# Fitting a minibinder to a LuxR-related regulator

An isoleucine stands out from one helix of this target, right beside an arginine, and the starting binder gathers several side chains around it. The target is a LuxR C-terminal-related transcriptional regulator from Pseudoalteromonas fenneropenaei, and the minibinder has 85 residues.

Target: MKYRMVHRNVGNEEARMHSIRNRLSKRECDVFRFLLSGYSYQGIAERLFITKNTVKFHASNIYKKLNVLNRIELAAQYLPLINIDIQTIEESKVK

Starting binder: PSEALERVRRLAEEGSDEALERAYRLFIAVLAEVDDADIAQIRRYLRKLWAAAEPSRRKQVLRVYLQMVQEVLNGDFPSADDASQ

This is the structural model for those sequences.
């Protein structure tokens, strides 16, 4: 089995985000997007109005639900496939 | 490594193609000097992603990987199995 060496398009990105939204809670989706945008846990906590420990708890649950071990594997698997718009993330920060 | 990583961050924020290439080269060199299994894994994934990444994605790649390195070095790196003690 060889690795996919293919052109990515917007349609594939949208389909992958839909799958992720179905597997993660709303808050976990917010944290997921911030992780792939390069925010620190403290930075995420400030934007979501939760504690740093709560962010880490969400991150660990994301790893479990997406079947990756940690942030390194999350980024390796999802960063190449998903283009995250930080403005959209900030607009969804309150709930 | 803290001074070198800060220089990588500043170059990445400049954002020109030339600055991003310099940031990447410095980053890879700095990571090679750190004796840590997670850092070694980060370095391997970064090299693969950089080779495949479109130029427009390079700034985001550096931002994400710089943050991960900072978290490993600060001991602030949760895993799927990690429950807060």
């Amino acid at each position: 089995m060889k690795y996919r060496m293919v052109h990515r398009n917007v349609g594939n990105e949208e389909a992958r985000m839909h799958s992720i939204r179905n597997r993660l809670s709303k808050r976990e989706c917010d944290v997921f997007r911030f992780l792939l945008s390069g925010y620190s846990y403290q930075g995420i906590a400030e934007r979501l109005f939760i504690t740093k420990n709560t962010v880490k708890f969400h991150a660990s649950n994301i790893y479990k639900k997406l079947n990756v071990l940690n942030r390194i594997e999350l980024a390796a698997q999802y960063l190449p496939l998903i283009n995250i718009d930080i403005q959209t993330i900030e607009e969804s920060k309150v709930k | 490594p803290s001074e070198a990583l800060e220089r990588v961050r500043r170059l990445a924020e400049e954002g020109s193609d030339e600055a991003l290439e310099r940031a990447y080269r410095l980053f890879i060199a700095v990571l090679a000097e750190v004796d840590d299994a997670d850092i070694a894994q980060i370095r391997r994934y970064l090299r693969k992603l950089w080779a495949a990444a479109e130029p427009s994605r390079r700034k985001q790649v550096l931002r994400v990987y710089l943050q991960m390195v900072q978290e490993v070095l600060n001991g602030d790196f949760p895993s799927a199995d990690d429950a807060s003690q």

All structures and binding effects here come from prediction, with no laboratory testing. Each round makes substitutions in the current lead, the best binder so far. They come in groups, so no outcome can be pinned on just one.

## Helix 4 and the tail

Round 1 makes M68→I, P78→V and S79→P. M68 rests on target R71, I72 and A75. In the binder's tail loop, P78 touches target Y41 and K56, and S79's backbone hydrogen-bonds to target S60. Claim: this variant binds better. Agree or disagree?

Result: Agree, it is predicted to bind better and becomes the lead. I68 keeps target R71 and I72, V78 keeps proline's partners, and P79 loses the hydrogen bond. The contacts offer no clear reason for the gain.

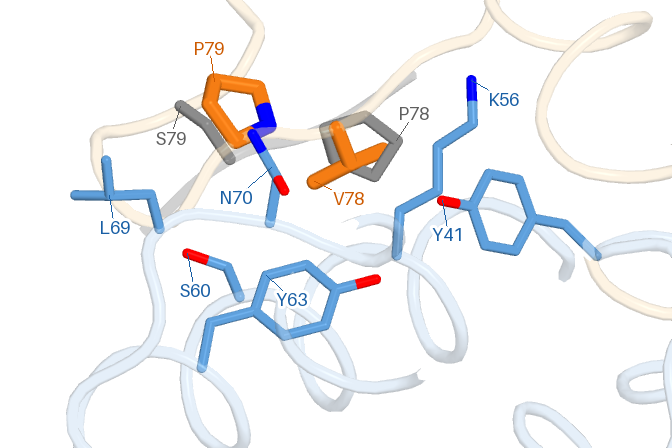
P78→V and S79→P near target Y41, K56 and S60, with old side chains gray, new ones orange and target residues blue. Each close-up shows one of several predicted models, with close polar atoms joined by dashes; the text counts only contacts that most of the models share.

Round 2 makes R63→L, E71→M and F77→V. R63 grazes target S37 and G38, E71 hydrogen-bonds to target Y41 and forms a salt bridge with target R71, and F77 lies against target N70 and I72. Is this likely to make the binder stickier?

Result: No, it is predicted to be far less sticky, and no reliable pose emerges. Methionine cannot replace glutamate's charge pairing, a plausible cause.

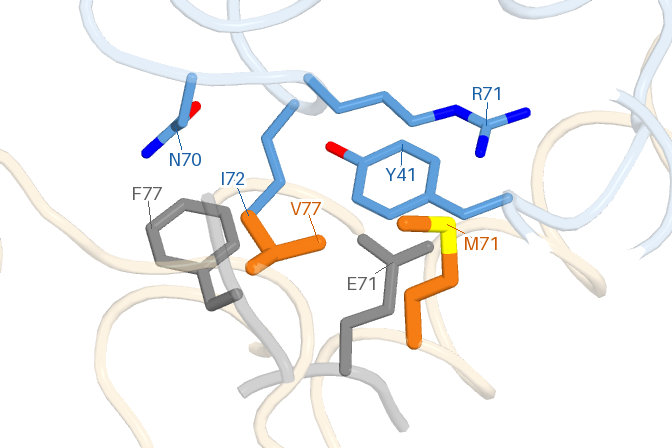
E71→M and F77→V near target Y41, N70, R71 and I72.

## The faces of helices 3 and 4

Round 3 makes I42→V, L49→E and V64→A. I42 touches target I72, L49 meets target A76 and P80, and V64 sits on target L36, S37 and L79. Does this compromise recognition?

Result: Yes, predicted recognition suffers. V42 still reaches target I72, but E49 keeps only target P80 and A64 hardly meets its neighbors. Thinner hydrophobic packing may be responsible.

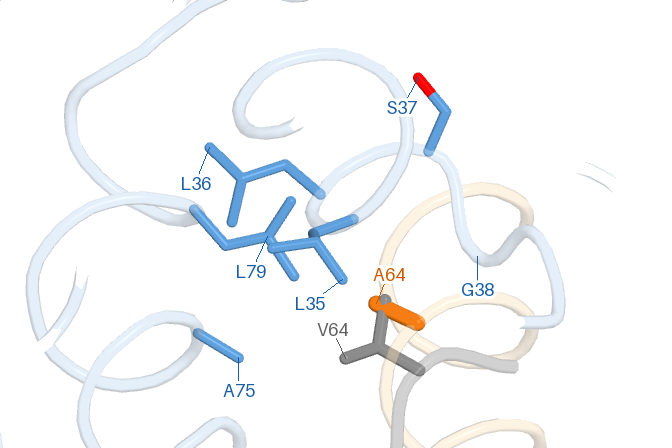
V64→A near target L36, S37, G38 and L79.

Round 4 makes L49→V, E71→W and A80→Y. L49 touches target A76 and P80, and E71 holds target Y41 and R71. A80 nestles against target Y63 and L69, bonding to the latter backbone to backbone. Claim: this binds better than the lead. Agree or disagree?

Result: Disagree; modelled binding is far worse, with no dependable placement. The salt bridge is again impossible, and two large rings may crowd the interface.

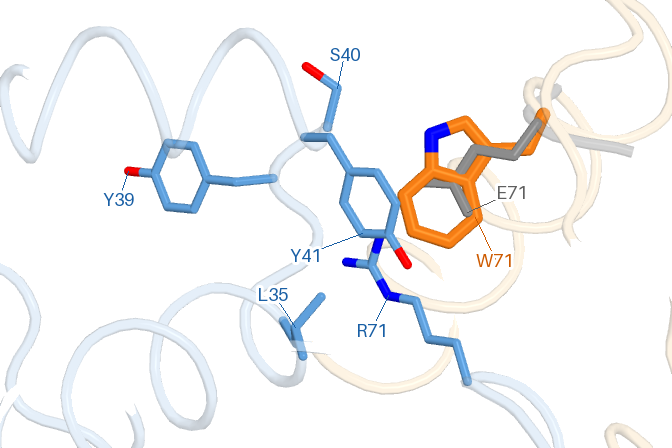
E71→W near target Y39, Y41 and R71.

Round 5 makes V64→G and E71→R. V64 covers target L36, S37 and L79, while E71 pairs with target R71. Is a stickier binder likely?

Result: No, expect a far less sticky one. The model cannot settle on a complex. Arginine facing arginine should repel, and glycine both removes packing and tends to destabilize helices.

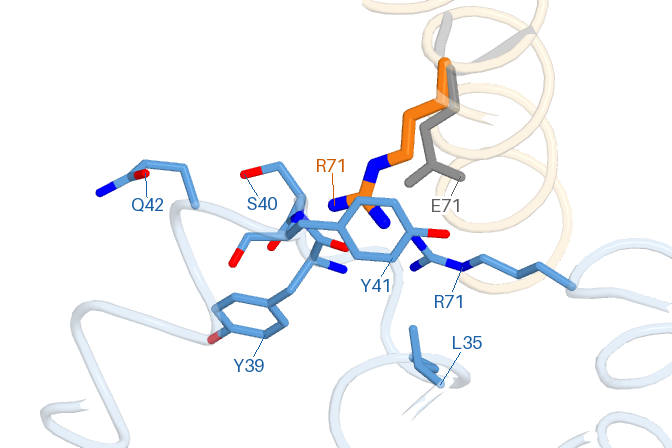
E71→R near target Y41 and R71, with the variant laid onto the earlier design's pose.

Round 6 makes Q41→Y, Q60→L and Y65→R. Q41 touches target I72. Q60 hydrogen-bonds to the backbone of target L36 and contacts target L79. Y65 bonds to the backbone of target I72 and A76 and leans on target A75. Is recognition compromised?

Result: Yes, severely in the prediction, which yields no trustworthy pose. Leucine cannot make glutamine's hydrogen bond, and arginine may fit poorly where an aromatic ring met nonpolar surface.

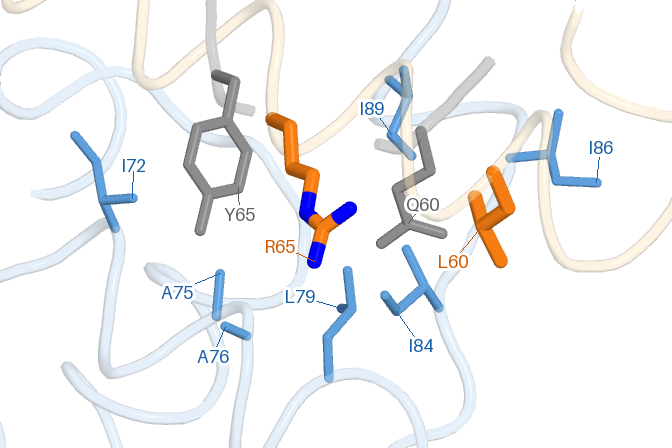
Q60→L and Y65→R near target I72, A75, A76 and L79.

## The tail and the helical contacts

Round 7 makes R57→G and P79→S. R57 hydrogen-bonds to the backbone of target L79 and I82, while P79 only brushes target S60, Y63, L69 and N70. Claim: this variant is the better binder. Agree or disagree?

Result: Agree, predicted binding improves, and this becomes the lead. G57 has no stable partner, so the arginine's bonds appear dispensable. S79 restores the backbone bond to target S60, perhaps because serine has the backbone NH that proline lacks.

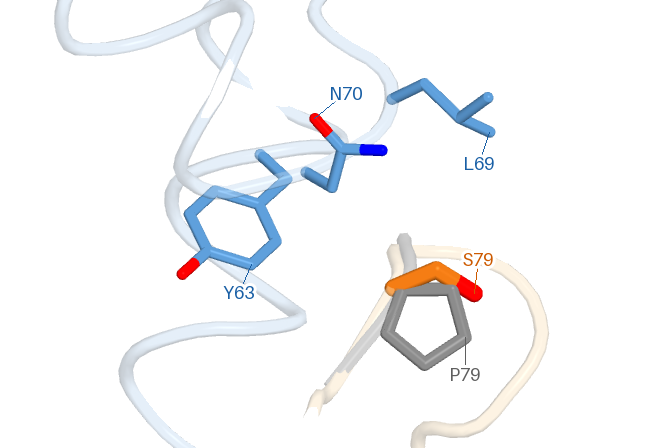
P79→S near target Y63, L69 and N70.

Round 8 makes L49→F, F77→Y and A80→L. L49 touches target A76 and P80, and F77 touches target N70 and I72. A80 lies against target Y63 and K64, its backbone bonded to target S60 and L69. Is this likely to be stickier?

Result: No, it is computed to be less sticky. F49 adds target M5, and Y77 hydrogen-bonds to target N70. However, L80 loses the bond to target S60, binder Y65 loses both its hydrogen bonds, and binder V64 leaves target L79. The added bulk may unseat the binder.

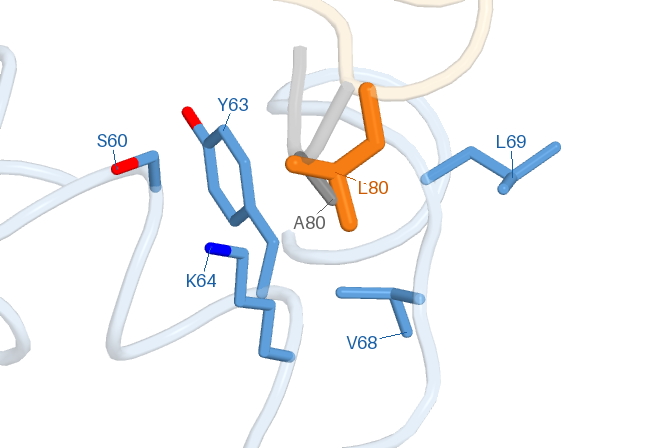
A80→L near target S60, Y63, K64 and L69.

Round 9 makes I42→F, A52→I and V78→G. I42 rests on target I72, A52 has no regular partner, and V78 contacts target Y41 and K56. Does recognition suffer?

Result: Yes, predicted recognition falls sharply. F42 keeps target I72, though binder Q41 loses it, and I52 just skims target P80. G78 makes only glancing contacts, which suggests the tail needs a side chain here to anchor it.

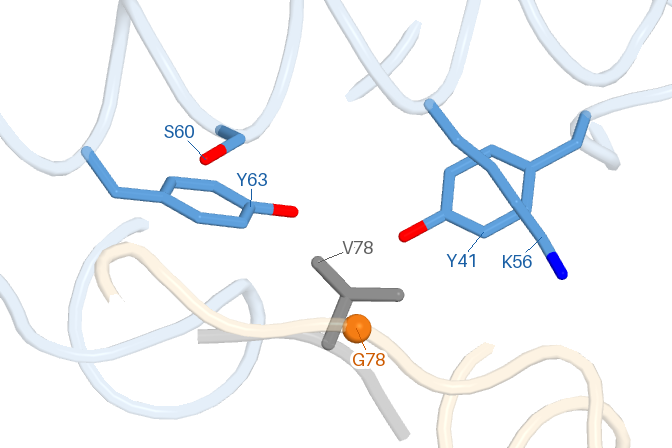
V78→G near target Y41, K56, S60 and Y63.

Round 10 makes I42→Q, A52→F and A80→S. I42 touches target I72, A52 lacks steady contacts, and A80 sits among target S60, Y63, K64 and L69. Claim: this beats the current lead. Agree or disagree?

Result: Disagree; it is predicted to bind worse. S80 keeps alanine's contacts, F52 finds no partner, and binder Y65 loses its bond to target A76. Q42 still meets target I72, but a polar amide probably suits that hydrocarbon less well.

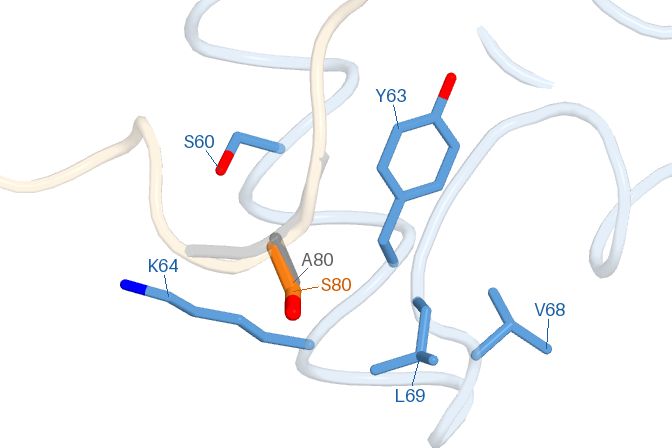
A80→S near target S60, Y63, K64 and L69.

Round 11 makes D38→G, V78→D and A80→Q. D38 grazes target I72, V78 rests on target Y41 and K56, and A80 bonds to target S60 and L69. Will the binder be stickier?

Result: No, the model makes it far less sticky. G38 still grazes target I72, and D78 keeps valine's partners without forming a salt bridge. Q80 loses its hold and binder S79 loses its bond to target S60, so the tail seems to peel away.

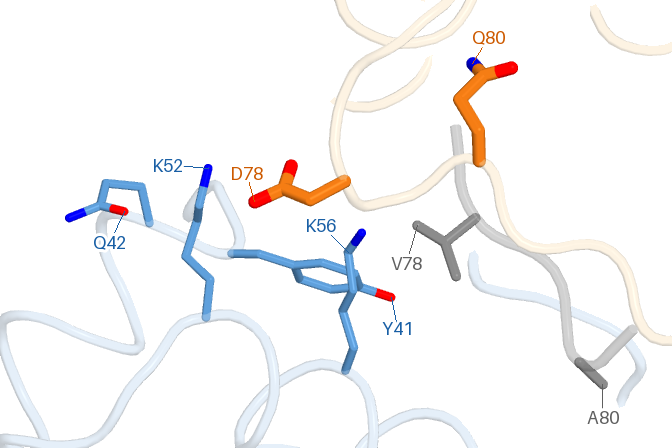
V78→D and A80→Q with target Y41, K52 and K56, the old binder laid onto the new pose.

## Helix 4 and its flanks

Round 12 makes R47→K, Q60→R and F77→T. R47 has no steady partner, Q60 bonds to the backbone of target L36, and F77 touches target N70 and I72. Does this compromise recognition?

Result: No, predicted recognition improves, and the variant takes the lead. R60 hydrogen-bonds to target S37 and stretches along target L79, I82 and I86. Binder A83 gains a backbone bond to target S60. Neither K47 nor T77 holds the target, so the gain may reflect arginine's reach or a better-seated tail.

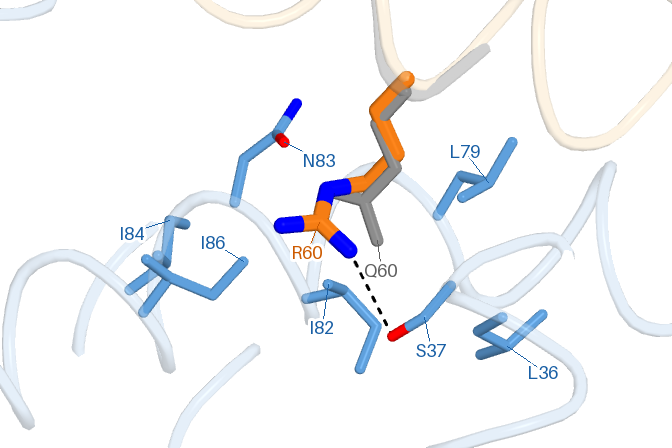
Q60→R near target S37, L79, I82 and I86.

Round 13 makes D38→L, R63→L and I68→V. D38 touches target I72, R63 skims target S37 and G38, and I68 lies on target R71 and I72. Claim: this binds better. Agree or disagree?

Result: Disagree; computed binding is worse. L38 and V68 keep the same partners, and L63 brushes only target G38. Binder A83 loses packing on target S60 and a bond to target K64, but the contacts leave the cause unclear.

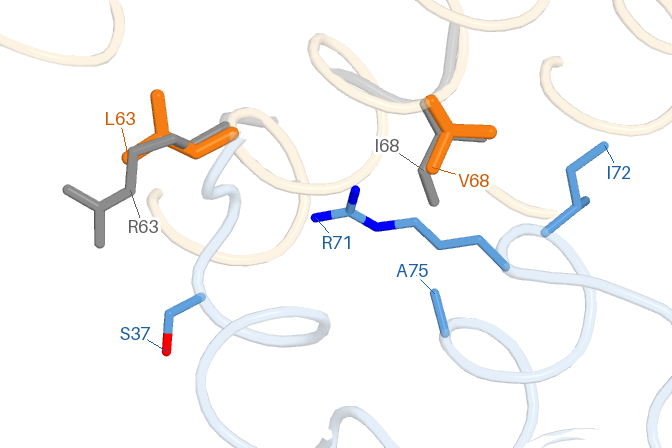
I68→V and R63→L near target S37, R71, I72 and A75.

Round 14 makes V34→S, Y65→F and S79→T. V34 has no regular partner. Y65 bonds to the backbone of target I72 and A76 and touches target A75 and L79. S79's backbone bonds to target S60. Is this likely to be stickier?

Result: No, predicted stickiness is about unchanged, and the lead stays. S34 remains unengaged and T79 keeps the bond. F65 retains only target A75, suggesting that tyrosine's hydroxyl is not essential.

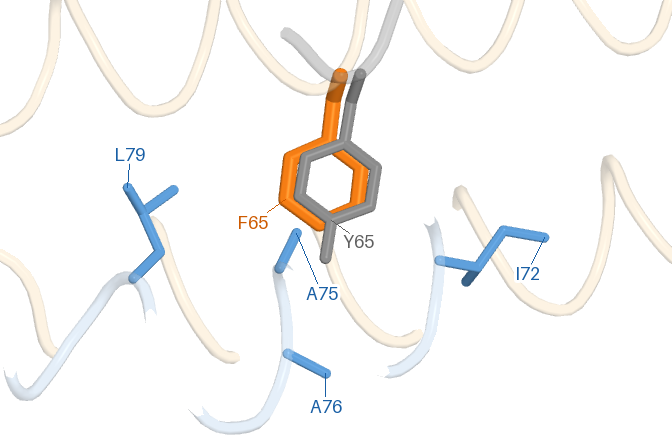
Y65→F near target I72, A75, A76 and L79.

## The tail's groove and the helices beside it

Round 15 makes V61→F and V78→I. V61 grazes target L79, while V78 now fits among target Y41, K56, S60 and Y63. Is recognition compromised?

Result: Yes, predicted recognition is far poorer. F61 presses on target L79, and I78 moves over to target R71 and I72. Binder D76 loses its salt bridge to target K56, and binder S79 and A83 release target S60. Extra bulk at either position may displace the tail.

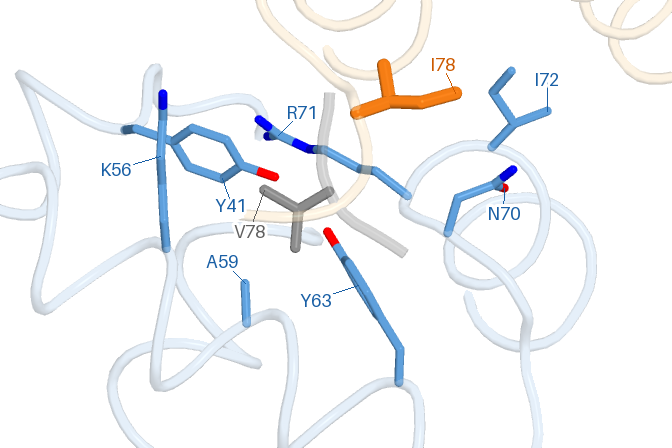
V78→I with target Y41, K56, Y63, R71 and I72.

Round 16 makes I42→Y and S79→V. I42 rests on target I72, and S79's backbone bonds to target S60. Claim: this improves on the lead. Agree or disagree?

Result: Disagree; it is predicted to bind far worse. Both new residues keep those contacts, but binder D38 leaves target I72 and binder Y65 loses both hydrogen bonds. The ring at 42 may wedge the helices away.

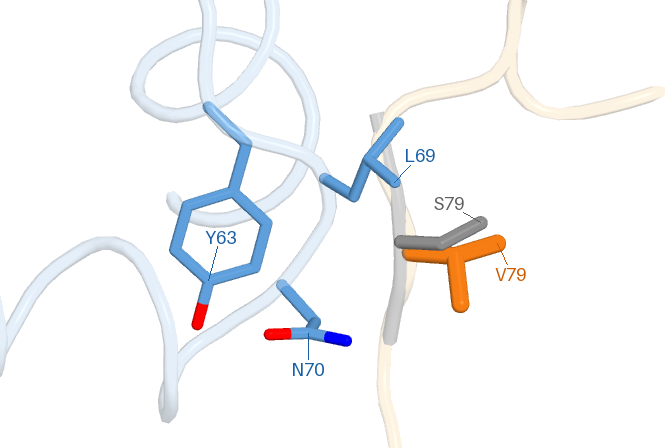
S79→V near target Y63, L69 and N70.

## What this target wants

The round 12 design is the overall best, predicted to bind far better than the start and with a confidently modelled interface. It carries R47→K, R57→G, Q60→R, M68→I, F77→T and P78→V.

Final binder: PSEALERVRRLAEEGSDEALERAYRLFIAVLAEVDDADIAQIRRYLKKLWAAAEPSGRKRVLRVYLQIVQEVLNGDTVSADDASQ

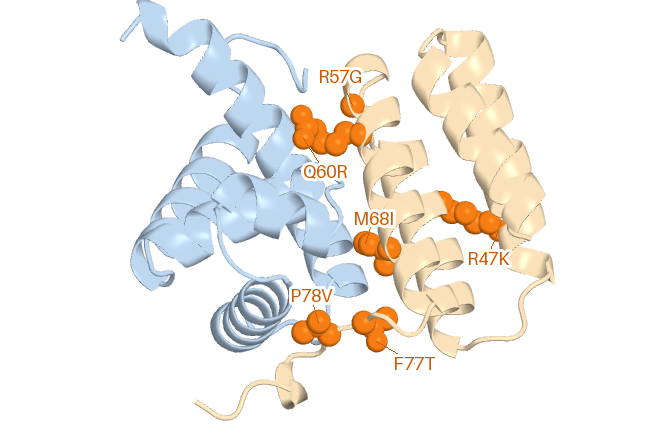
The whole final complex, target pale blue and binder pale orange, with side chains that differ from the start as orange spheres.

The predictions favor nonpolar packing around target I72, from binder I42, Y45 and I68, with binder L49 and V64 covering target P80, L36 and L79. They also favor an aromatic ring at binder 65 and a long arginine at 60. Acidic residues suit the target's positive charges: binder E71 pairs with target R71, and binder D76 with target K52 and K56.

In the tail, the favored choices are valine at 78, serine or threonine at 79 and alanine at 80, leaving the backbone free to bond with target S60 and L69. Large side chains at binder 57 and 77 appear unnecessary.

Though each was tried only alongside other substitutions, the predictions argue against removing the acid at binder 71, shrinking 64, putting rings at 42, enlarging 80 or replacing the valine at 78.